# Reading a Binder Interface on Archaeal RNA 2',3'-Cyclic Phosphodiesterase

## The two sequences

The target is RNA 2',3'-cyclic phosphodiesterase from Archaea, and the binder is a 71-residue minibinder.

Target: MVRCFIAIEIPGECRQELISAQEKLKKAPGLRANFVEGGNFHLTLRFLGELSESQIRKIKEIASKIKLRRFKAHFGKVGVFPSASFVRVIWMSLEPSEEAKRLARRINDYLGTIDEKFKSHVTLARVKEVINQRALEKALESIHVPEKEFEIKEFKLKKSTLTPKGPVYEDICTFPLG

Starting binder: MEEGIRKVLESLNGRDFKSDEEFNRTFISLLEEFLSKEELEKLKKSPYWKMSPLDLFDYLFDMYGNNVSFQ

A model of the two together, with the target as the first chain:
Amino acid sequence: MVRCFIAIEIPGECRQELISAQEKLKKAPGLRANFVEGGNFHLTLRFLGELSESQIRKIKEIASKIKLRRFKAHFGKVGVFPSASFVRVIWMSLEPSEEAKRLARRINDYLGTIDEKFKSHVTLARVKEVINQRALEKALESIHVPEKEFEIKEFKLKKSTLTPKGPVYEDICTFPLG
Amino acid sequence: MEEGIRKVLESLNGRDFKSDEEFNRTFISLLEEFLSKEELEKLKKSPYWKMSPLDLFDYLFDMYGNNVSFQ
């Protein structure tokens, strides 16, 4: 059994913009967090759970039939979860969200579930402790959201392996967009 | 289990918490509310349940967080 998910991987040329945002957060005194590694930036379209090899083969066949255009995207804003006053996740939005939502919906149509509340977000950090809330707020405000537009050309089936240092992601298959 | 976890995360969204303890307690209570007994038993057998509420939250958010509106 292999833990799998379908995702858009952030293109290499845009990863450094996300790393720059993380560096601003790393400078906030009293913040302890697990920062997503640069090669792991992604937008999850669908989590699949634990799959057998035969289920993986079926997912590959289903995903290969998806026919959607490439689309342009850019980062929108830095956000938090659950709230600004109590932060557990720091994320960057991918805009326009409707294009990624359309892809996620197509995947879910084939897999038999409907995700009416999909949001396009890329996790930057998972917060463990905040000693200085004001410093975190200032660090968040200091993040420059890049205006750079980039093209989403593919989506991937990936596996997740939990290690003592956090999840390790590996590609199972890449599916081009038209 | 996906729908139950989505409801947990949506219930947390936008809420304020005075402490990590309050957040962790609320999160666990919501899991108990929105998961079926069978789903909860499956989750309790996972290694993440035995670690800490924060580690469990990170794991579930990693898997299901994109199904939550962050308006």

The structures here are computed, and every reported effect on binding comes from a computational interface score, not an experiment.

## The site

The binder sits mostly on target strands and the loops beside them. Greasy target residues, above all F81, with F47, F86 and W91 nearby, share the surface with positive ones: R3, R46, R88, R126, K117 and K128.

In the starting binder, helix 1 brings L9 and L12 to F81. The next loop lies along P82, S83 and S85. Helix 5 offers F57 and F61 to F81, while D55, D58 and D62 pair with target K128 and R126. The C-terminal loop adds N66, hydrogen-bonded to K119 and H121, and F70, packed on F81, W91 and H121.

## Helix 1 and the C-terminal loop

Had the binder carried E10L, G14N, R15Y and F61V together, would it hold the target more firmly?

Result: No, the prediction is much less firm binding, and the starting binder stays the current lead. The model finds no dependable placement for this mutant, so its new contacts can't be read. Before the change, F61 packs on target F81, V89 and H121, G14 pairs backbone to backbone with P82, and R15's backbone bonds to S83. Valine is smaller than phenylalanine and not aromatic, which may matter, but the four mutations can't be separated.

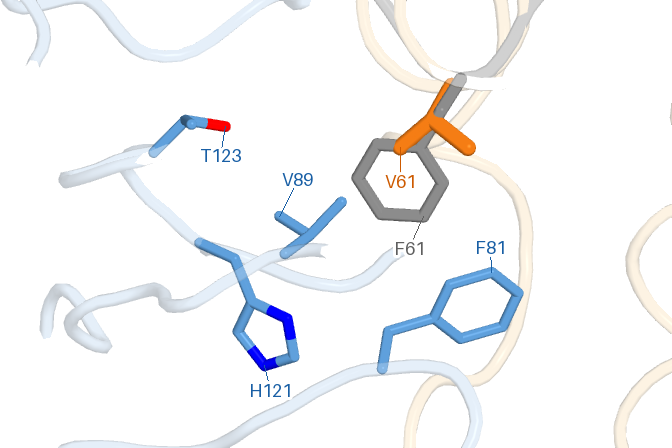
Close-up of F61V near target F81, V89, H121 and T123, with the old side chain gray, the new one orange and the target's residues blue. Here and below, any dashes link polar atoms that lie close in one sampled model; the text follows the consensus of the predictions, so the two can differ.

What's the binding outcome of N67F, in the C-terminal loop?

Result: A predicted improvement, so N67F is carried forward in the current lead. N67 only grazes target D115 and K117. F67 packs on L45, D115 and F118. The likely reason is that a large aromatic ring suits the greasy L45 and F118 better than a small polar side chain does.

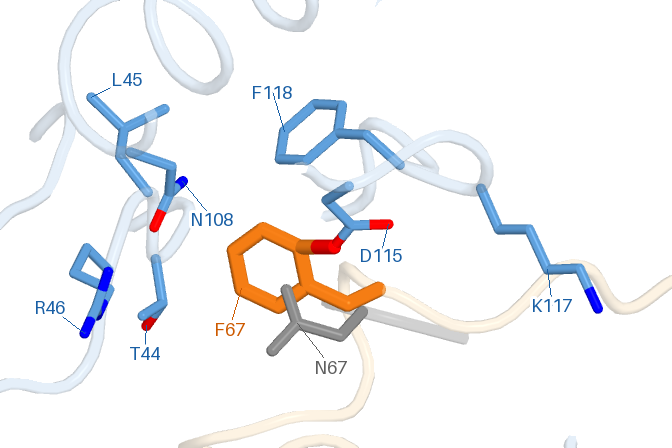
Close-up of N67F with target T44, L45, R46, N108, D115, K117 and F118.

What would you expect if E10W and F23M were applied together, one on helix 1 and one on helix 2?

Result: Expect much weaker binding, by prediction; the current lead stands. In the lead, E10 forms a salt bridge with target K117; W10 merely packs on it. M23 keeps F23's contacts with P82, F86 and R88. Elsewhere, N66 loses side-chain hydrogen bonds to the backbones of K119 and H121, and F67 loses L45. Losing a charge pair probably hurts, though F23M may contribute too.

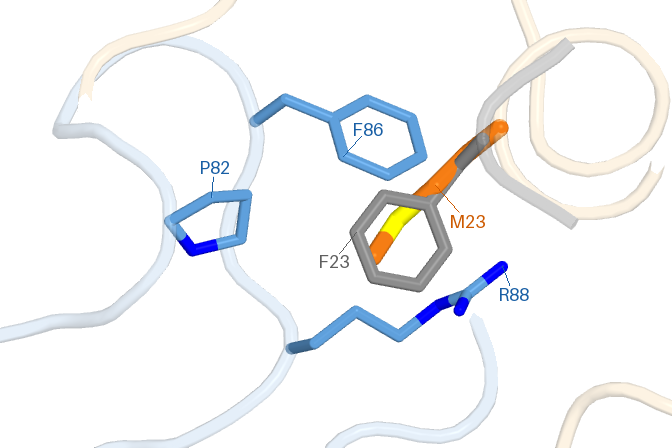
Close-up of F23M with target P82, F86 and R88.

Is the S69I mutant predicted to strengthen or weaken binding to the target?

Result: Predicted to weaken it, so S69 stays. S69 hardly meets target K117, whereas I69 packs on it. Yet P47 loses its packing on L162, and N66 loses its hydrogen bonds to the backbones of K119 and H121. A greasy side chain against a charged lysine is perhaps too small a gain to cover those losses.

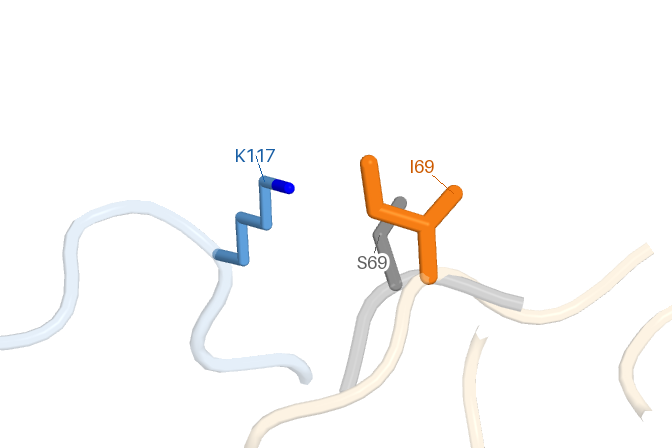
Close-up of S69I with target K117.

## The charged rim and helix 5

Had L54I been made on helix 5, would the binder hold on more firmly?

Result: No, about as firmly as before, by prediction, and the current lead keeps L54. Both side chains pack on target K128. Leucine and isoleucine are alike in size and greasiness, which fits the flat outcome. R6 gains packing on D115 while L9 loses F81.

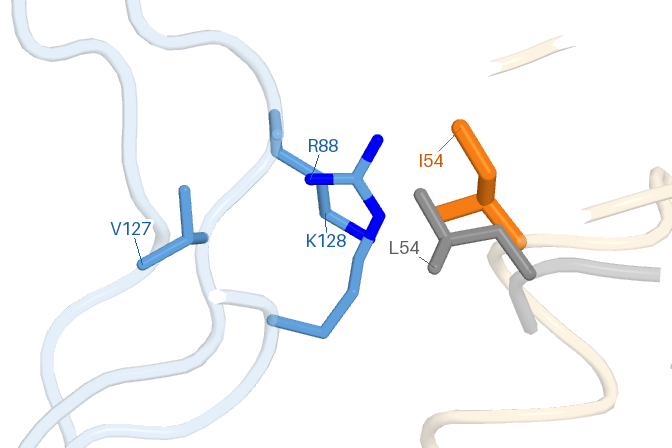
Close-up of L54I with target R88, V127 and K128.

What's the binding outcome of N13S and D20N, made together at the loop after helix 1 and the start of helix 2?

Result: A predicted improvement, and both mutations join the current lead. S13 still packs on target F81, as N13 did. D20 has a salt bridge with R88; N20 replaces it with a hydrogen bond to R88 and another to the backbone of K128. A neutral amide can evidently serve here, but the gain belongs to the pair, since neither mutation is tested alone.

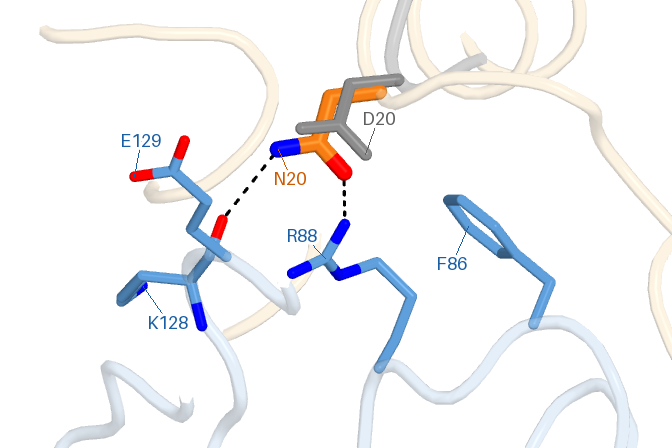
Close-up of D20N with target F86, R88, K128 and E129.

What would you expect if K42E, Y59E, M63N and V68I were applied together?

Result: Expect stronger binding, by prediction; all four enter the current lead. Y59 packs on and hydrogen-bonds to target R3, while E59 forms a salt bridge with it, a natural match of opposite charges. N63 still packs on F47, as M63 did. I68 packs on F81, where V68 only brushed K119. Position 42 has no steady target contact either way. Which of the four brings the benefit is unknown.

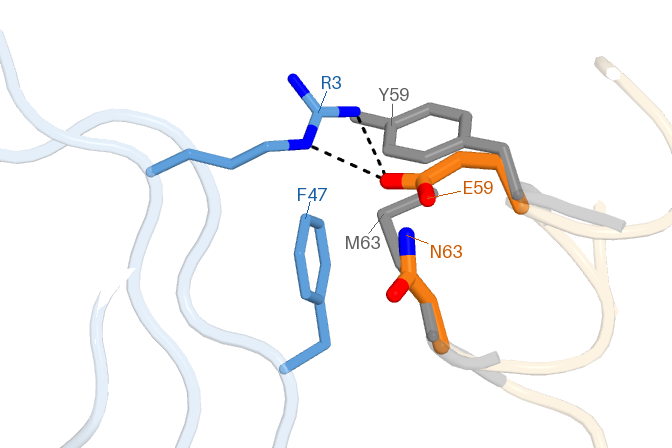
Close-up of M63N and Y59E with target R3 and F47.

Is the L54P mutant predicted to strengthen or weaken binding?

Result: Neither; predicted binding stays about the same, and L54 is kept. In this lead L54 packs on target R88, which P54 scarcely reaches. D55 also loses its salt bridge with K128, while F23 gains packing on P82. Proline often disturbs helices, so the flat result is surprising, and the contacts don't fully explain it.

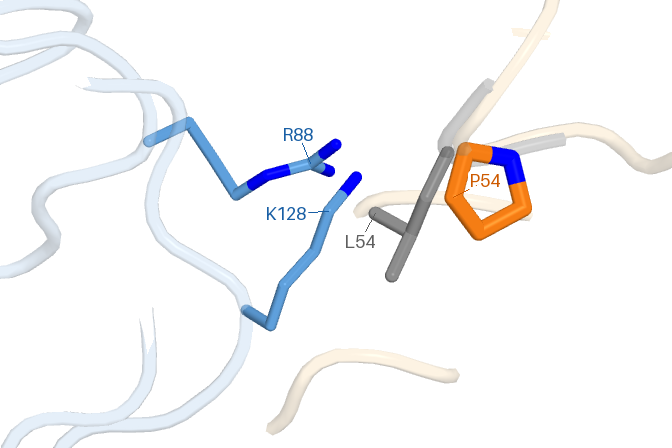
Close-up of L54P with target R88 and K128.

## Around F81 and the neighboring strands

Had G65K been made where helix 5 gives way to the last loop, would the binder hold on more firmly?

Result: No, less firmly, by prediction, so G65 stays. G65 has no steady target contact. K65 gains packing on H121 and a hydrogen bond to T123, but I68 loses F81. The new polar contacts may not repay that greasy one.

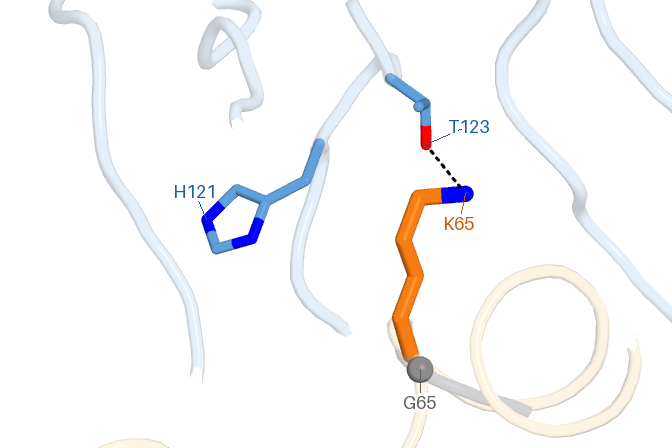
Close-up of G65K with target H121 and T123.

What's the binding outcome of F57R, in the middle of helix 5?

Result: A large predicted reduction; the current lead keeps F57. F57 packs on target F81, R88 and V89. R57 keeps only R88, and there two positive charges sit close together. D58 also loses its salt bridge with R88, and I68 loses F81. Swapping a greasy ring for a charge that repels R88 is the probable cause.

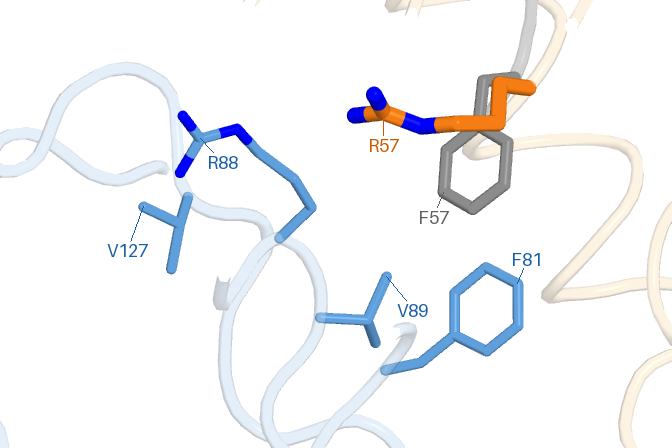
Close-up of F57R with target F81, R88, V89 and V127.

What would you expect if N66F were applied to the C-terminal loop?

Result: Expect weaker binding, by prediction, and N66 remains. N66's side chain hydrogen-bonds to the backbone of target T44. F66 gives that up but packs on T44, L45, R46 and F118, and the backbone pairing with K119 survives. Meanwhile F67 loses L45 and F118. The new ring seems to take over its neighbor's place instead of adding to it.

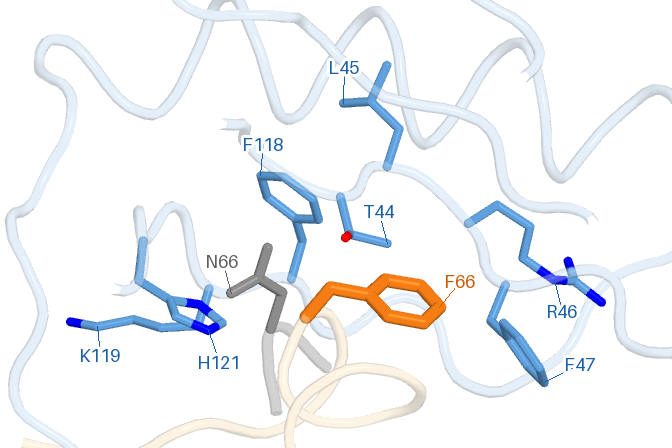
Close-up of N66F with target T44, L45, R46, F47, F118, K119 and H121.

Is the mutant with L54F and E59K predicted to strengthen or weaken binding?

Result: Neither; predicted binding is about level, and the current lead is unchanged. F54 packs on target R88 and K128, where L54 has R88 alone. K59 loses the salt bridge with R3, and D55 and D58 lose theirs with K128 and R88. F23 gains P82 and N24 a hydrogen bond to R88. Gains and losses may cancel.

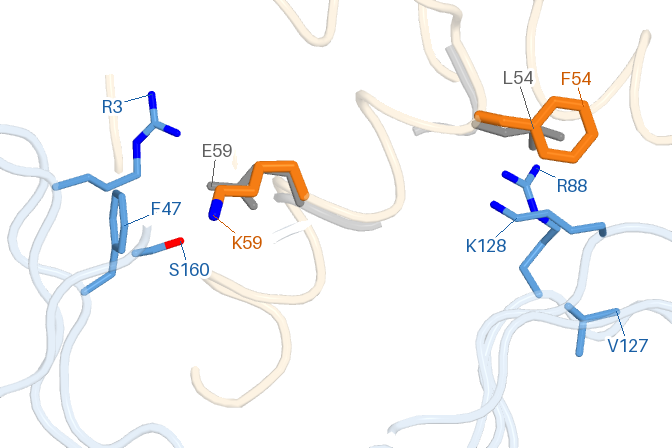
Close-up of L54F and E59K with target R3, F47, R88, V127, K128 and S160.

Had L9V and L12A been made together on helix 1, would the binder hold on more firmly?

Result: No, much less firmly, by prediction, so both leucines stay. V9 packs on target F81, which L9 only grazes in this lead, but A12 loses L12's packing there. S13 and I68 also come away from F81. Alanine is probably too small to fill leucine's place, though the two mutations aren't separated.

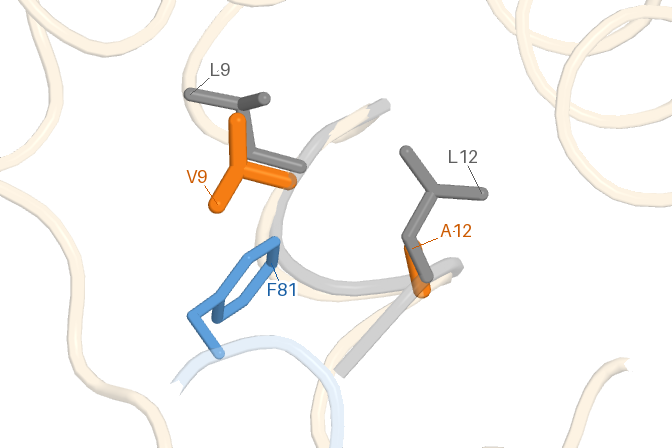
Close-up of L12A and L9V with target F81.

What's the binding outcome of E10Q, L12R, P47L and F70N together?

Result: A large predicted reduction, and none is kept. The mutant has no reliable modelled placement, so only the former contacts can be discussed: E10's salt bridge with target K117, L12 on F81, P47 on L162, and F70 on F81, W91 and H121. Putting polar or charged side chains at two greasy positions likely hurts, but the blame can't be divided.

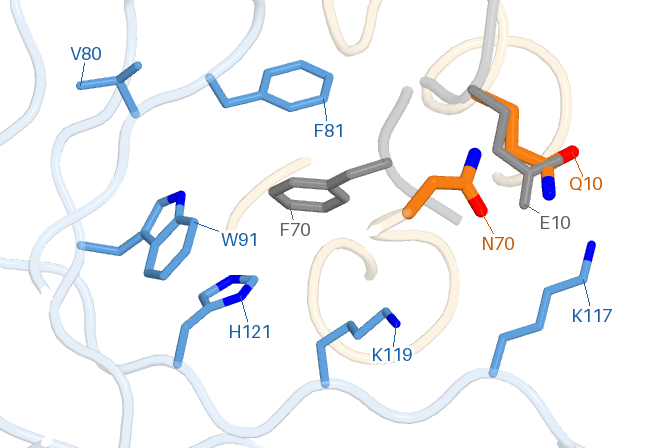
Close-up of F70N and E10Q, laid onto the earlier design's pose, with target V80, F81, W91, K117, K119 and H121.

## The polar edges and the end of helix 5

What would you expect if D16A were applied to the loop after helix 1?

Result: Expect roughly unchanged binding, by prediction; D16 stays in the current lead. D16 hydrogen-bonds to target S85, while A16 only skims S83, S85 and F86. That hydrogen bond appears to add little overall.

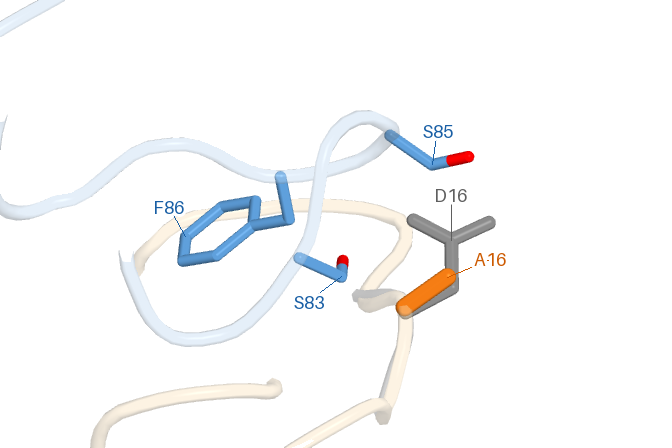
Close-up of D16A with target S83, S85 and F86.

Is the D62E mutant predicted to strengthen or weaken binding?

Result: Neither; predicted binding is about the same, and D62 is retained. Both acids form a salt bridge with target R126. E62 adds hydrogen bonds to H42 and T123, and its backbone bonds to T44. The shared negative charge may be what counts, as the extra bonds bring no visible gain.

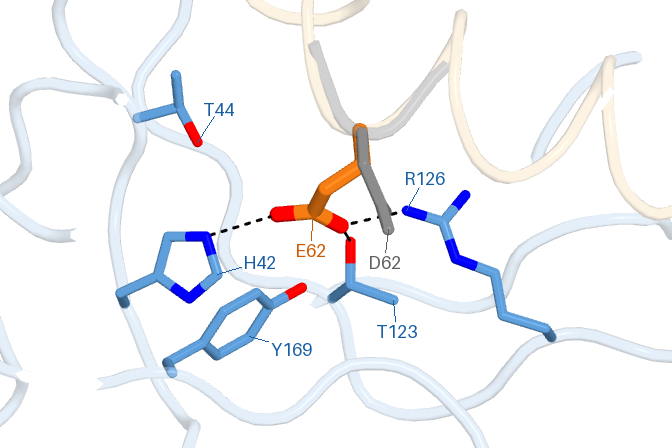
Close-up of D62E with target H42, T44, T123, R126 and Y169.

Had L54F and G65N been made together, would the binder hold on more firmly?

Result: No, less firmly, by prediction, and the current lead stands. F54 packs on target R88 and K128, but N65 barely meets H121. D55 loses its salt bridge with K128, F67 loses L45, and R6 comes near the like-charged K117. These losses may outweigh the added packing, including L9 on F81 and F23 on P82.

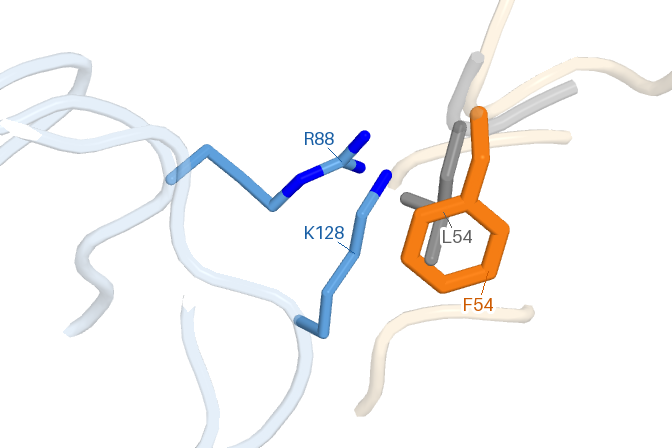
Close-up of L54F with target R88 and K128.

## The whole binder

The overall best is the lead carrying N67F, N13S, D20N, K42E, Y59E, M63N and V68I. Its predicted binding is far better than the starting binder's.

Final binder: MEEGIRKVLESLSGRDFKSNEEFNRTFISLLEEFLSKEELEELKKSPYWKMSPLDLFDELFDNYGNFISFQ

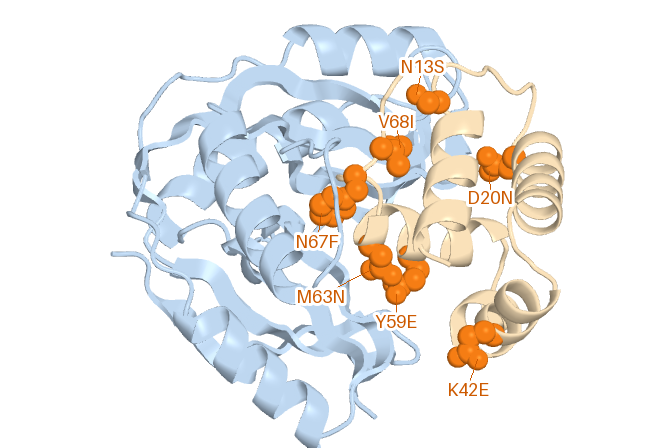
The whole final complex, with the target pale blue, the binder pale orange, and side chains that differ from the start as orange spheres.

## What this target wants from a binder

The predictions favor a greasy core over target F81. F57 has the clearest support, since arginine alone there costs a great deal. L12, F61 and F70 also belong to this core, but their replacements were tested only in groups. In the C-terminal loop, the predictions favor an aromatic ring at 67, against L45 and F118, and a polar asparagine at 66; a second ring at 66 is disfavored.

Around the core, acids suit the target's arginines and lysines. Either acid works at 62, facing R126. E10 facing K117 is worth keeping, though its replacements always came with other mutations. Not every polar contact matters equally: D16 can become alanine at little predicted cost, and E59's salt bridge with R3 was lost alongside L54F without a clear penalty. At 20, asparagine is acceptable in place of aspartate, at least beside S13.

Position 54 tolerates leucine, isoleucine or proline, so it offers little leverage. Avoid a positive charge near R88 at 57, lysine at 65, and isoleucine at 69. The last two add local contacts and still lose predicted binding, so judge a mutation by what the whole interface keeps, not only by what the new side chain touches.